Fitting a nanobody to a response regulator receiver from Thauera

How does a binder grip a surface that is partly oily and partly acidic? This site on a Thauera response regulator receiver mixes alanines, a proline and larger aliphatic side chains with carboxylates and a glutamine, mostly on helices. Covering nonpolar surface is generally favorable, but polar groups covered along with it need partners to replace their water.

Target sequence: MRILIVDDDPFAGQVAAAILEELGHDTMLCENAPDAAAQLGEGGNVDLIVCDMNMPLISGIELFRELRAQDCRIPFVLLSGDDAAGLLAAEPGLDACVLKDGDLDNNLARAVERIARVRAA

Starting nanobody: QVQLVESGGGLVQAGGSLKVSCAASGRDFLIYNFAWFRQAPGKEREFVSGILYNEDTKYADSVKGRFTISRDNTKNTVSLQMDSLKPEDTAVYYCAAKSVLLGNTLDPGSMQYWGQGTQVTVSS

Predicted structure:
Amino acid sequence: MRILIVDDDPFAGQVAAAILEELGHDTMLCENAPDAAAQLGEGGNVDLIVCDMNMPLISGIELFRELRAQDCRIPFVLLSGDDAAGLLAAEPGLDACVLKDGDLDNNLARAVERIARVRAA
Amino acid sequence: QVQLVESGGGLVQAGGSLKVSCAASGRDFLIYNFAWFRQAPGKEREFVSGILYNEDTKYADSVKGRFTISRDNTKNTVSLQMDSLKPEDTAVYYCAAKSVLLGNTLDPGSMQYWGQGTQVTVSS
Repeated sequence: MRILIVDDDPFAGQVAAAILEELGHDTMLCENAPDAAAQLGEGGNVDLIVCDMNMPLISGIELFRELRAQDCRIPFVLLSGDDAAGLLAAEPGLDACVLKDGDLDNNLARAVERIARVRAA
Repeated sequence: QVQLVESGGGLVQAGGSLKVSCAASGRDFLIYNFAWFRQAPGKEREFVSGILYNEDTKYADSVKGRFTISRDNTKNTVSLQMDSLKPEDTAVYYCAAKSVLLGNTLDPGSMQYWGQGTQVTVSS
């Protein structure tokens, strides 16, 4: 898949990219929600968005809500440093909410591979 | 929902200057592109100037060098400084907005939200 990664921390974004590229996906990085929205508005072939919750000015959930308000249906995975279950309960339209912990590589890989299987069905 | 309210219109003599402003509210200002359009009586609404989320600017040929568009991302305002005004600039000036997600083209058919307009009258 072609995956857009959105994280204001470029190191965290590169870690997520490395995990997903090891699984055979292509990645693109944006450091903020406005640049991510612009990338999507150019009509690029983005199959999945992986977005950090905590970003300055526009949060990951705020970006998700704007995407859905504009009828963008690209699958959206939210990354959170805490309370992933609470965030998913607050916004059940998210395709996944993944905890950023010491097991991120496994947790992100499982969520993305599940979404890839659902898309192929 | 984005709401747009224009202000600053008025009467000015030819060669004068005027600044019109557009206050935006309701949605995340930072992921919207903005434009000014104008409409004189009996004419179609025409593009004047636009400013993208990244502050890239666009101008109609008829206003280049005379008009300057800007945005203030802390006050959620878009402004149009109009210098060297001519009687041909007389029109109702409209602020318009479009989500960055819908692309960066600023034709009137693509804009999502419109203000009510502010009258600018340039006397000879």

All structures and binding effects here come from a computer model, with nothing measured. Numbering runs sequentially along each chain, not by an antibody scheme. Mutations are always in the nanobody, and each design is compared with the parent sequence, the best one up to that point.

What does V100→L do in CDR3?

Prediction: The modelled interface improves. Valine lies against target A37 and A38, and leucine keeps both while reaching target P34. Its extra length probably covers more of this nonpolar patch. The design becomes the parent sequence.

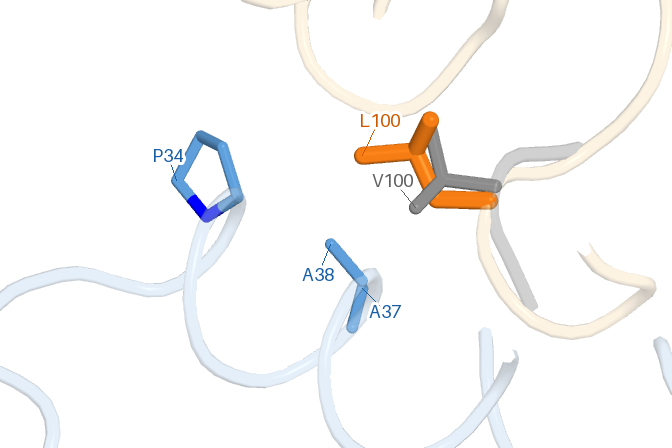
V100→L beside target P34, A37 and A38, with the old side chain gray, the new one orange and target residues blue. In every panel, a dashed line is a polar contact in that particular model; some don't hold up in repeat predictions, and the text doesn't count them.

How does D28→T/L100→E/L101→F fare?

Prediction: Predicted binding is essentially unchanged, so the parent sequence stays. In CDR1, threonine removes a negative charge near target E62 and hydrogen-bonds to target E66. In CDR3, glutamate gives up target P34 and A37, while phenylalanine trades target A37 and E66 for C72. Gains and losses may cancel.

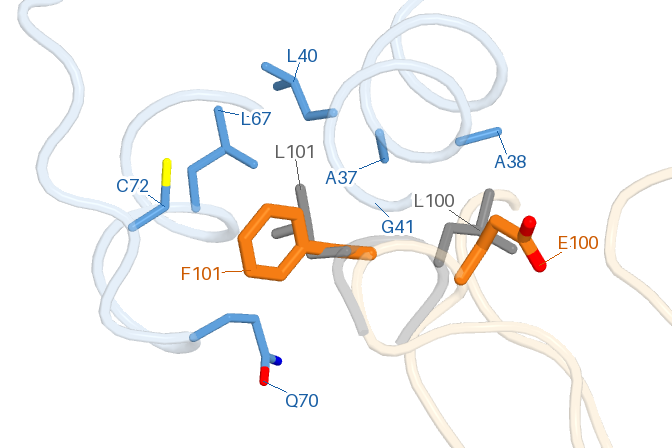
L101→F and L100→E near target A37, A38, L40, L67 and C72.

What comes of I31→L/S99→H/L102→Y?

Prediction: The modelled interface improves, and all three mutations are kept. Leucine in CDR1 meets target P34, I58 and E66, as isoleucine does. Histidine preserves serine's hydrogen bond to target E66 and also rests against that residue. Tyrosine replaces a glancing contact with a hydrogen bond to the backbone of target Q70. The CDR3 additions plausibly help, though their shares cannot be separated.

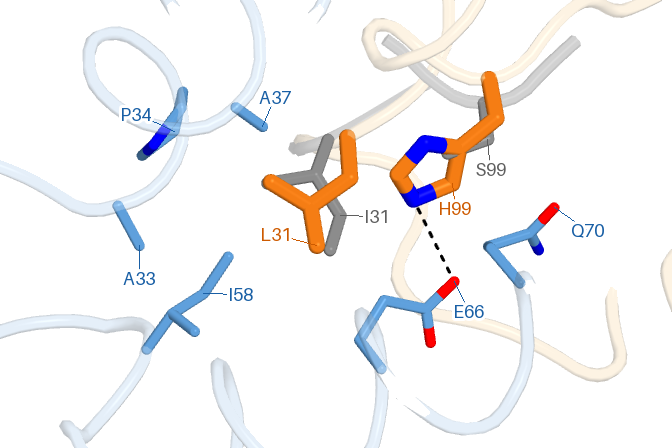
I31→L and S99→H with target P34, I58, E66 and Q70.

What about R27→Y/H99→S/L100→K?

Prediction: Predicted binding is greatly reduced, and the model cannot place the nanobody reliably. The design removes binder R27's salt bridge to target E66, shortens residue 99 and puts a charge where leucine covers nonpolar surface. Any of these could contribute.

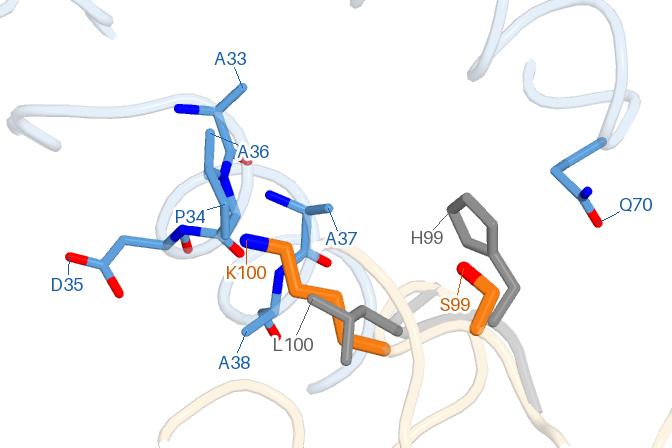
L100→K and H99→S, overlaid on the parent's pose, near target P34, A37, A38 and Q70.

What is the effect of L30→I/H99→K?

Prediction: The pair is expected to hurt. Isoleucine keeps the target's loop residues L57 and I58 and adds P34, while lysine forms a salt bridge with target E66. However, binder Y32 and Y102 lose their hydrogen bonds to target Q70, and binder D28 leaves target I58, which may outweigh the gains.

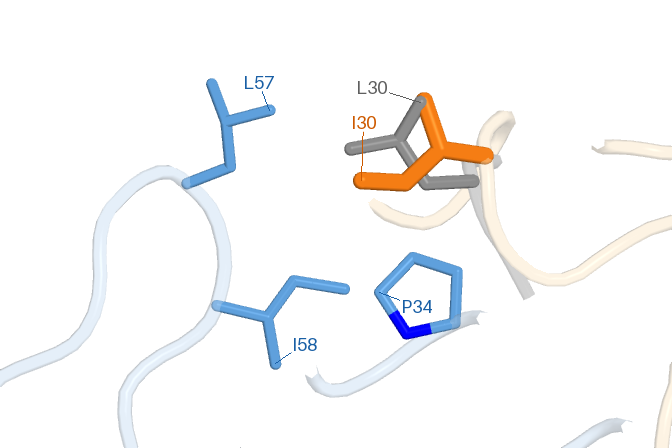
L30→I beside target P34, L57 and I58.

How does the interface respond to L31→W/L100→G?

Prediction: It deteriorates sharply in the model. Tryptophan extends to target A33, A37 and L63, but glycine has no side chain to cover leucine's patch. Binder Y32 and Q112 also lose hydrogen bonds to target Q70. The bared patch, crowding by the large ring, or both could be responsible.

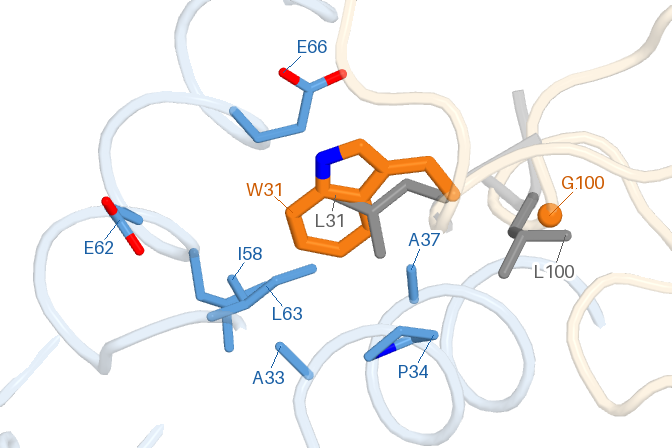
L31→W and L100→G with target A33, P34, A37, I58 and L63.

What happens with D28→F/N104→P?

Prediction: Predicted binding is improved, and this becomes the parent sequence. Aspartate touches target I58, whereas phenylalanine spreads across I58, E62 and E66, bringing no negative charge to those glutamates. Residue 104 has no lasting target contact before or after, though proline might stiffen CDR3. Neither mutation is isolated, and the gain comes despite binder Y32 and Q112 losing hydrogen bonds to target Q70.

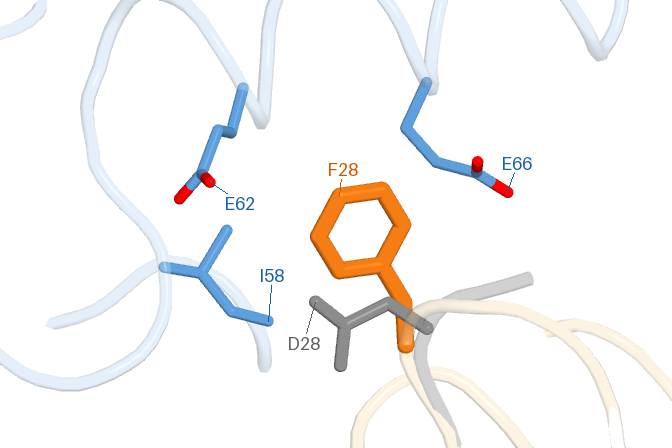
D28→F beside target I58, E62 and E66.

Where does L31→M/Y53→T/H99→S lead?

Prediction: The modelled interface deteriorates badly. Methionine adds target A33 and A37. In CDR2, however, tyrosine lies along target P34, D35 and A38 and hydrogen-bonds to D35, while threonine only grazes P34. Serine loses histidine's hold on target E66. Binder Y32 gains hydrogen bonds, apparently too little to compensate for two shortened side chains.

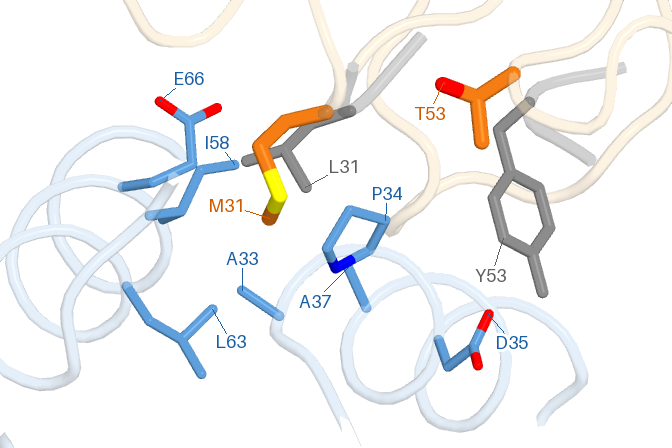
L31→M and Y53→T near target A33, P34, D35, A37 and E66.

And L31→I/L100→F/Y102→W?

Prediction: Predicted binding falls steeply, with no dependable docking to inspect. Residue 31 returns to its starting identity, while two CDR3 side chains grow. Poor accommodation of a ring is possible, but this design cannot show which mutation matters.

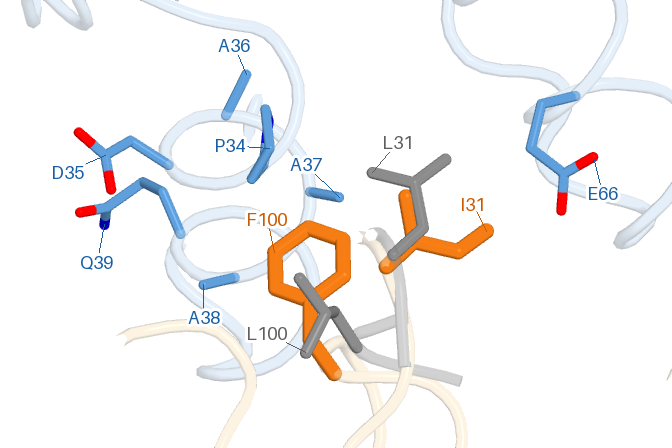
L31→I and L100→F, overlaid on the parent's pose, near target P34, A37, A38 and E66.

What does Y53→I/H99→Y bring?

Prediction: It is expected to hurt severely, and the model settles on no trustworthy arrangement. Isoleucine cannot make tyrosine's hydrogen bond to target D35, and a larger ring at 99 may not suit histidine's place against target E66 and Q70.

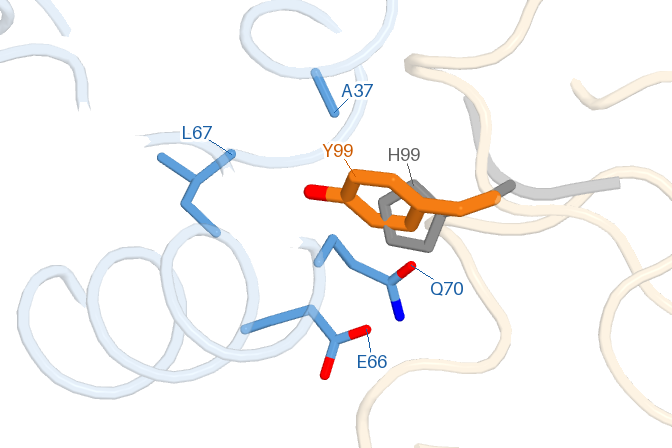
H99→Y with target A37, E66, L67 and Q70.

What does H99→K do alone?

Prediction: Predicted binding is reduced. Lysine again forms a salt bridge with target E66 and touches Q70, but histidine's close fit against E66 goes, as does binder F28's contact there. An exposed charge pair seems to be worth less here than a ring that both hydrogen-bonds and covers surface.

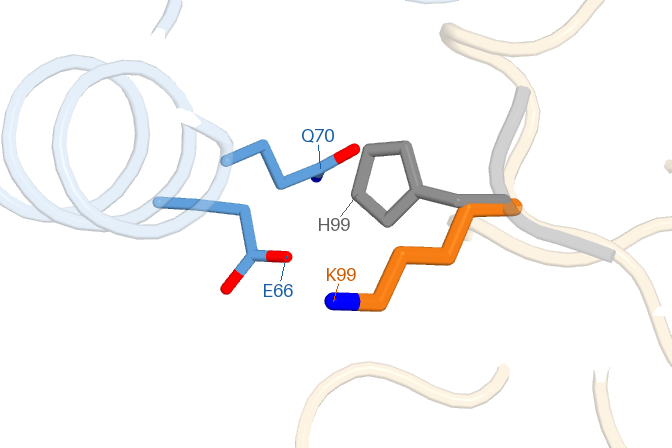
H99→K beside target E66 and Q70.

How does L30→Y fare in CDR1?

Prediction: The modelled interface deteriorates. Both leucine and tyrosine touch target L57, so the larger ring gains no new partner. The contacts do not explain the decline.

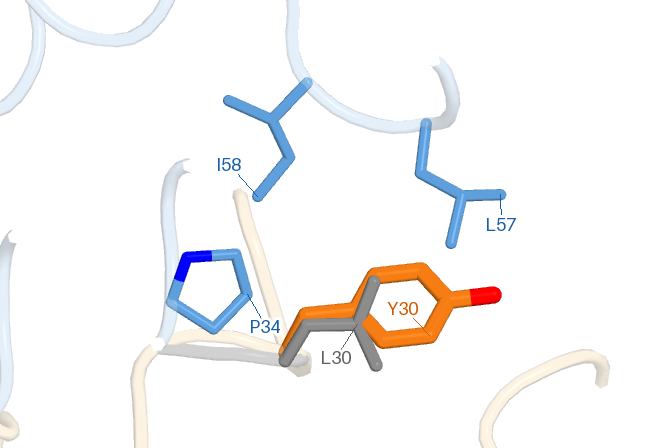
L30→Y near target P34, L57 and I58.

What follows from R27→K/L31→F/L101→R?

Prediction: Predicted binding is much reduced. Residue 27 only brushes target E62 either way, and phenylalanine adds target A33, A37 and L63. Arginine abandons leucine's contacts with target L40, L67 and Q70 for C72. A charge is probably ill suited among those leucines, although the ring at 31 may also disturb CDR1, where binder L30 loses target L57.

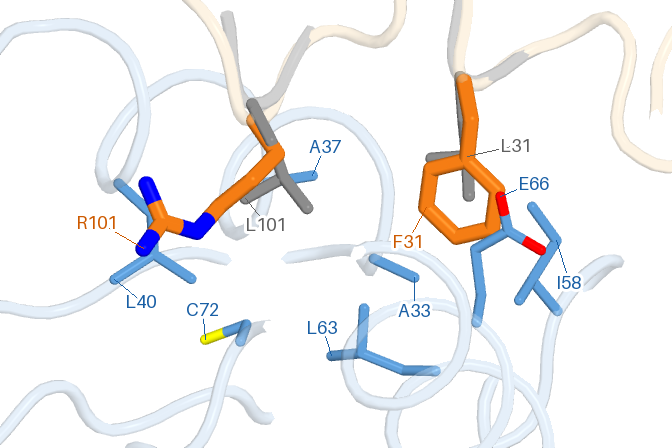
L31→F and L101→R with target A33, L40, L63, E66 and C72.

What is the result of F28→Y/Y53→D?

Prediction: The modelled interface deteriorates markedly. Tyrosine at 28 retains target I58, E62 and E66. Aspartate at 53 loses the ring's contacts and sets a negative charge beside target D35, making it the likelier cause.

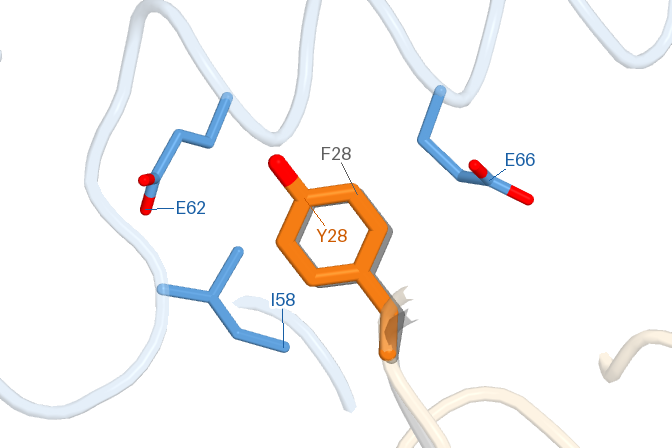
F28→Y beside target I58, E62 and E66.

What does L100→F do by itself?

Prediction: It is expected to hurt greatly, leaving the binding position uncertain. A rigid ring probably fits poorly where leucine nestles against target P34, A37 and A38. This mutation could also account for the outcome of L31→I/L100→F/Y102→W.

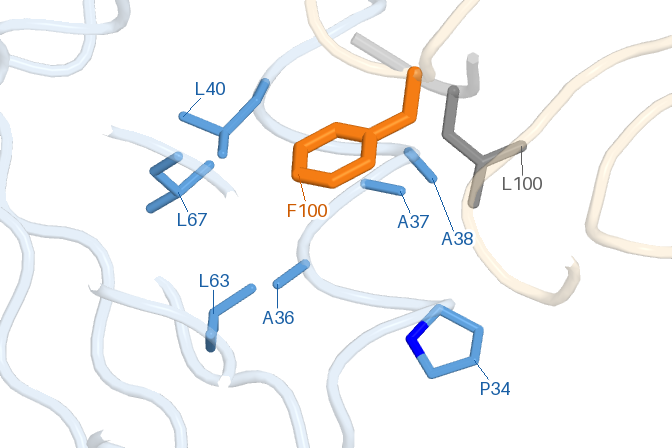
L100→F near target P34, A37, A38 and L40.

How about Y53→L/Y102→E?

Prediction: Predicted binding drops heavily. Leucine keeps target P34 but loses D35 and A38. Glutamate makes no stable target contact, forfeiting the hydrogen bond to the backbone of target Q70. Either missing tyrosine could matter.

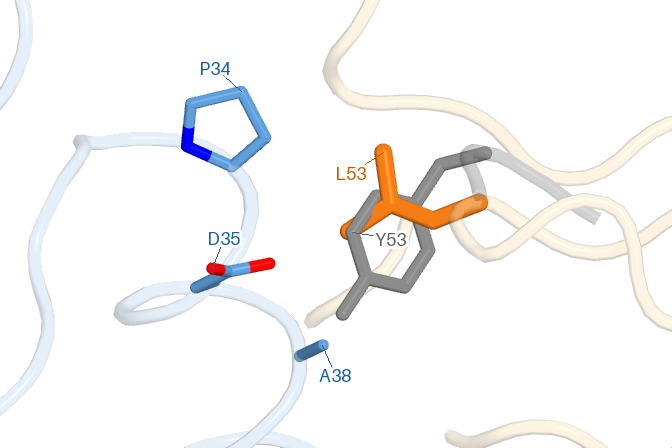
Y53→L beside target P34, D35 and A38.

What happens with L100→I/Y102→V?

Prediction: The modelled interface deteriorates substantially. Isoleucine meets the same target residues as leucine, while valine only skims target Q70 and cannot reproduce tyrosine's hydrogen bond. That loss is the visible explanation, though isoleucine's different branching may contribute.

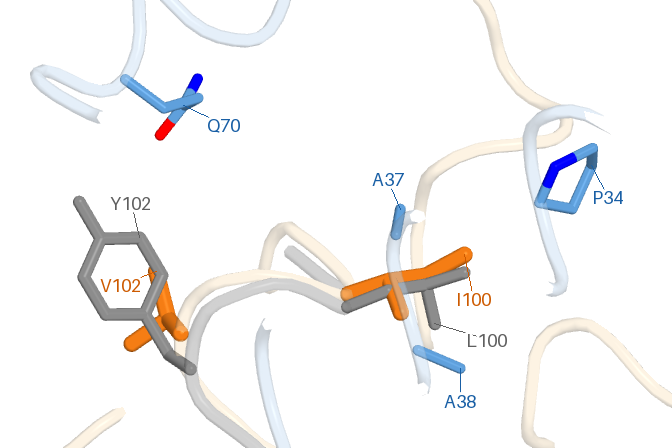
L100→I and Y102→V with target P34, A37, A38 and Q70.

The best design overall carries D28→F/I31→L/S99→H/V100→L/L102→Y/N104→P. Its predicted binding is far better than that of the starting nanobody, and the model is confident about its interface.

Final nanobody: QVQLVESGGGLVQAGGSLKVSCAASGRFFLLYNFAWFRQAPGKEREFVSGILYNEDTKYADSVKGRFTISRDNTKNTVSLQMDSLKPEDTAVYYCAAKHLLYGPTLDPGSMQYWGQGTQVTVSS

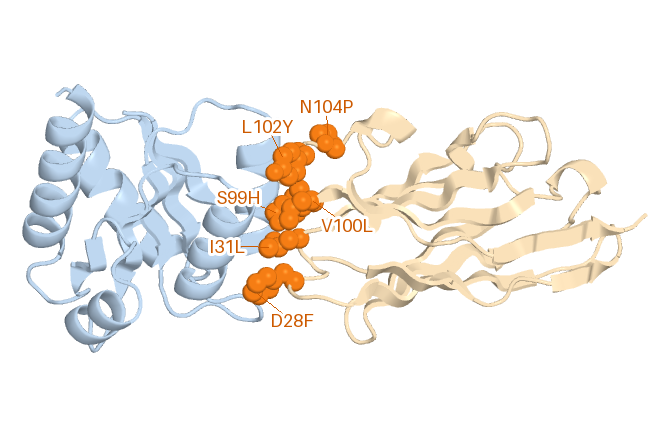
The final complex, with the target pale blue, the nanobody pale orange and side chains that differ from the start as orange spheres.

What, then, does this target want from a binder? The predictions favor moderately sized aliphatic side chains on its nonpolar patches: binder L100 on target P34, A37 and A38, binder L101 on target L40 and L67, binder L31 between target P34 and I58, and binder L30 on target L57. Around the polar groups they favor rings: binder F28 across target I58, E62 and E66, and binder Y53, H99 and Y102 hydrogen-bonding to target D35, E66 and the Q70 backbone, respectively.

The clearest things to avoid, each tested alone, are phenylalanine at 100, lysine at 99 and tyrosine at 30. With less certainty, because the mutations come in groups, the predictions also disfavor replacing Y53 or Y102, enlarging residue 31 and putting arginine at 101. Extra contacts or a new salt bridge do not by themselves ensure better predicted binding.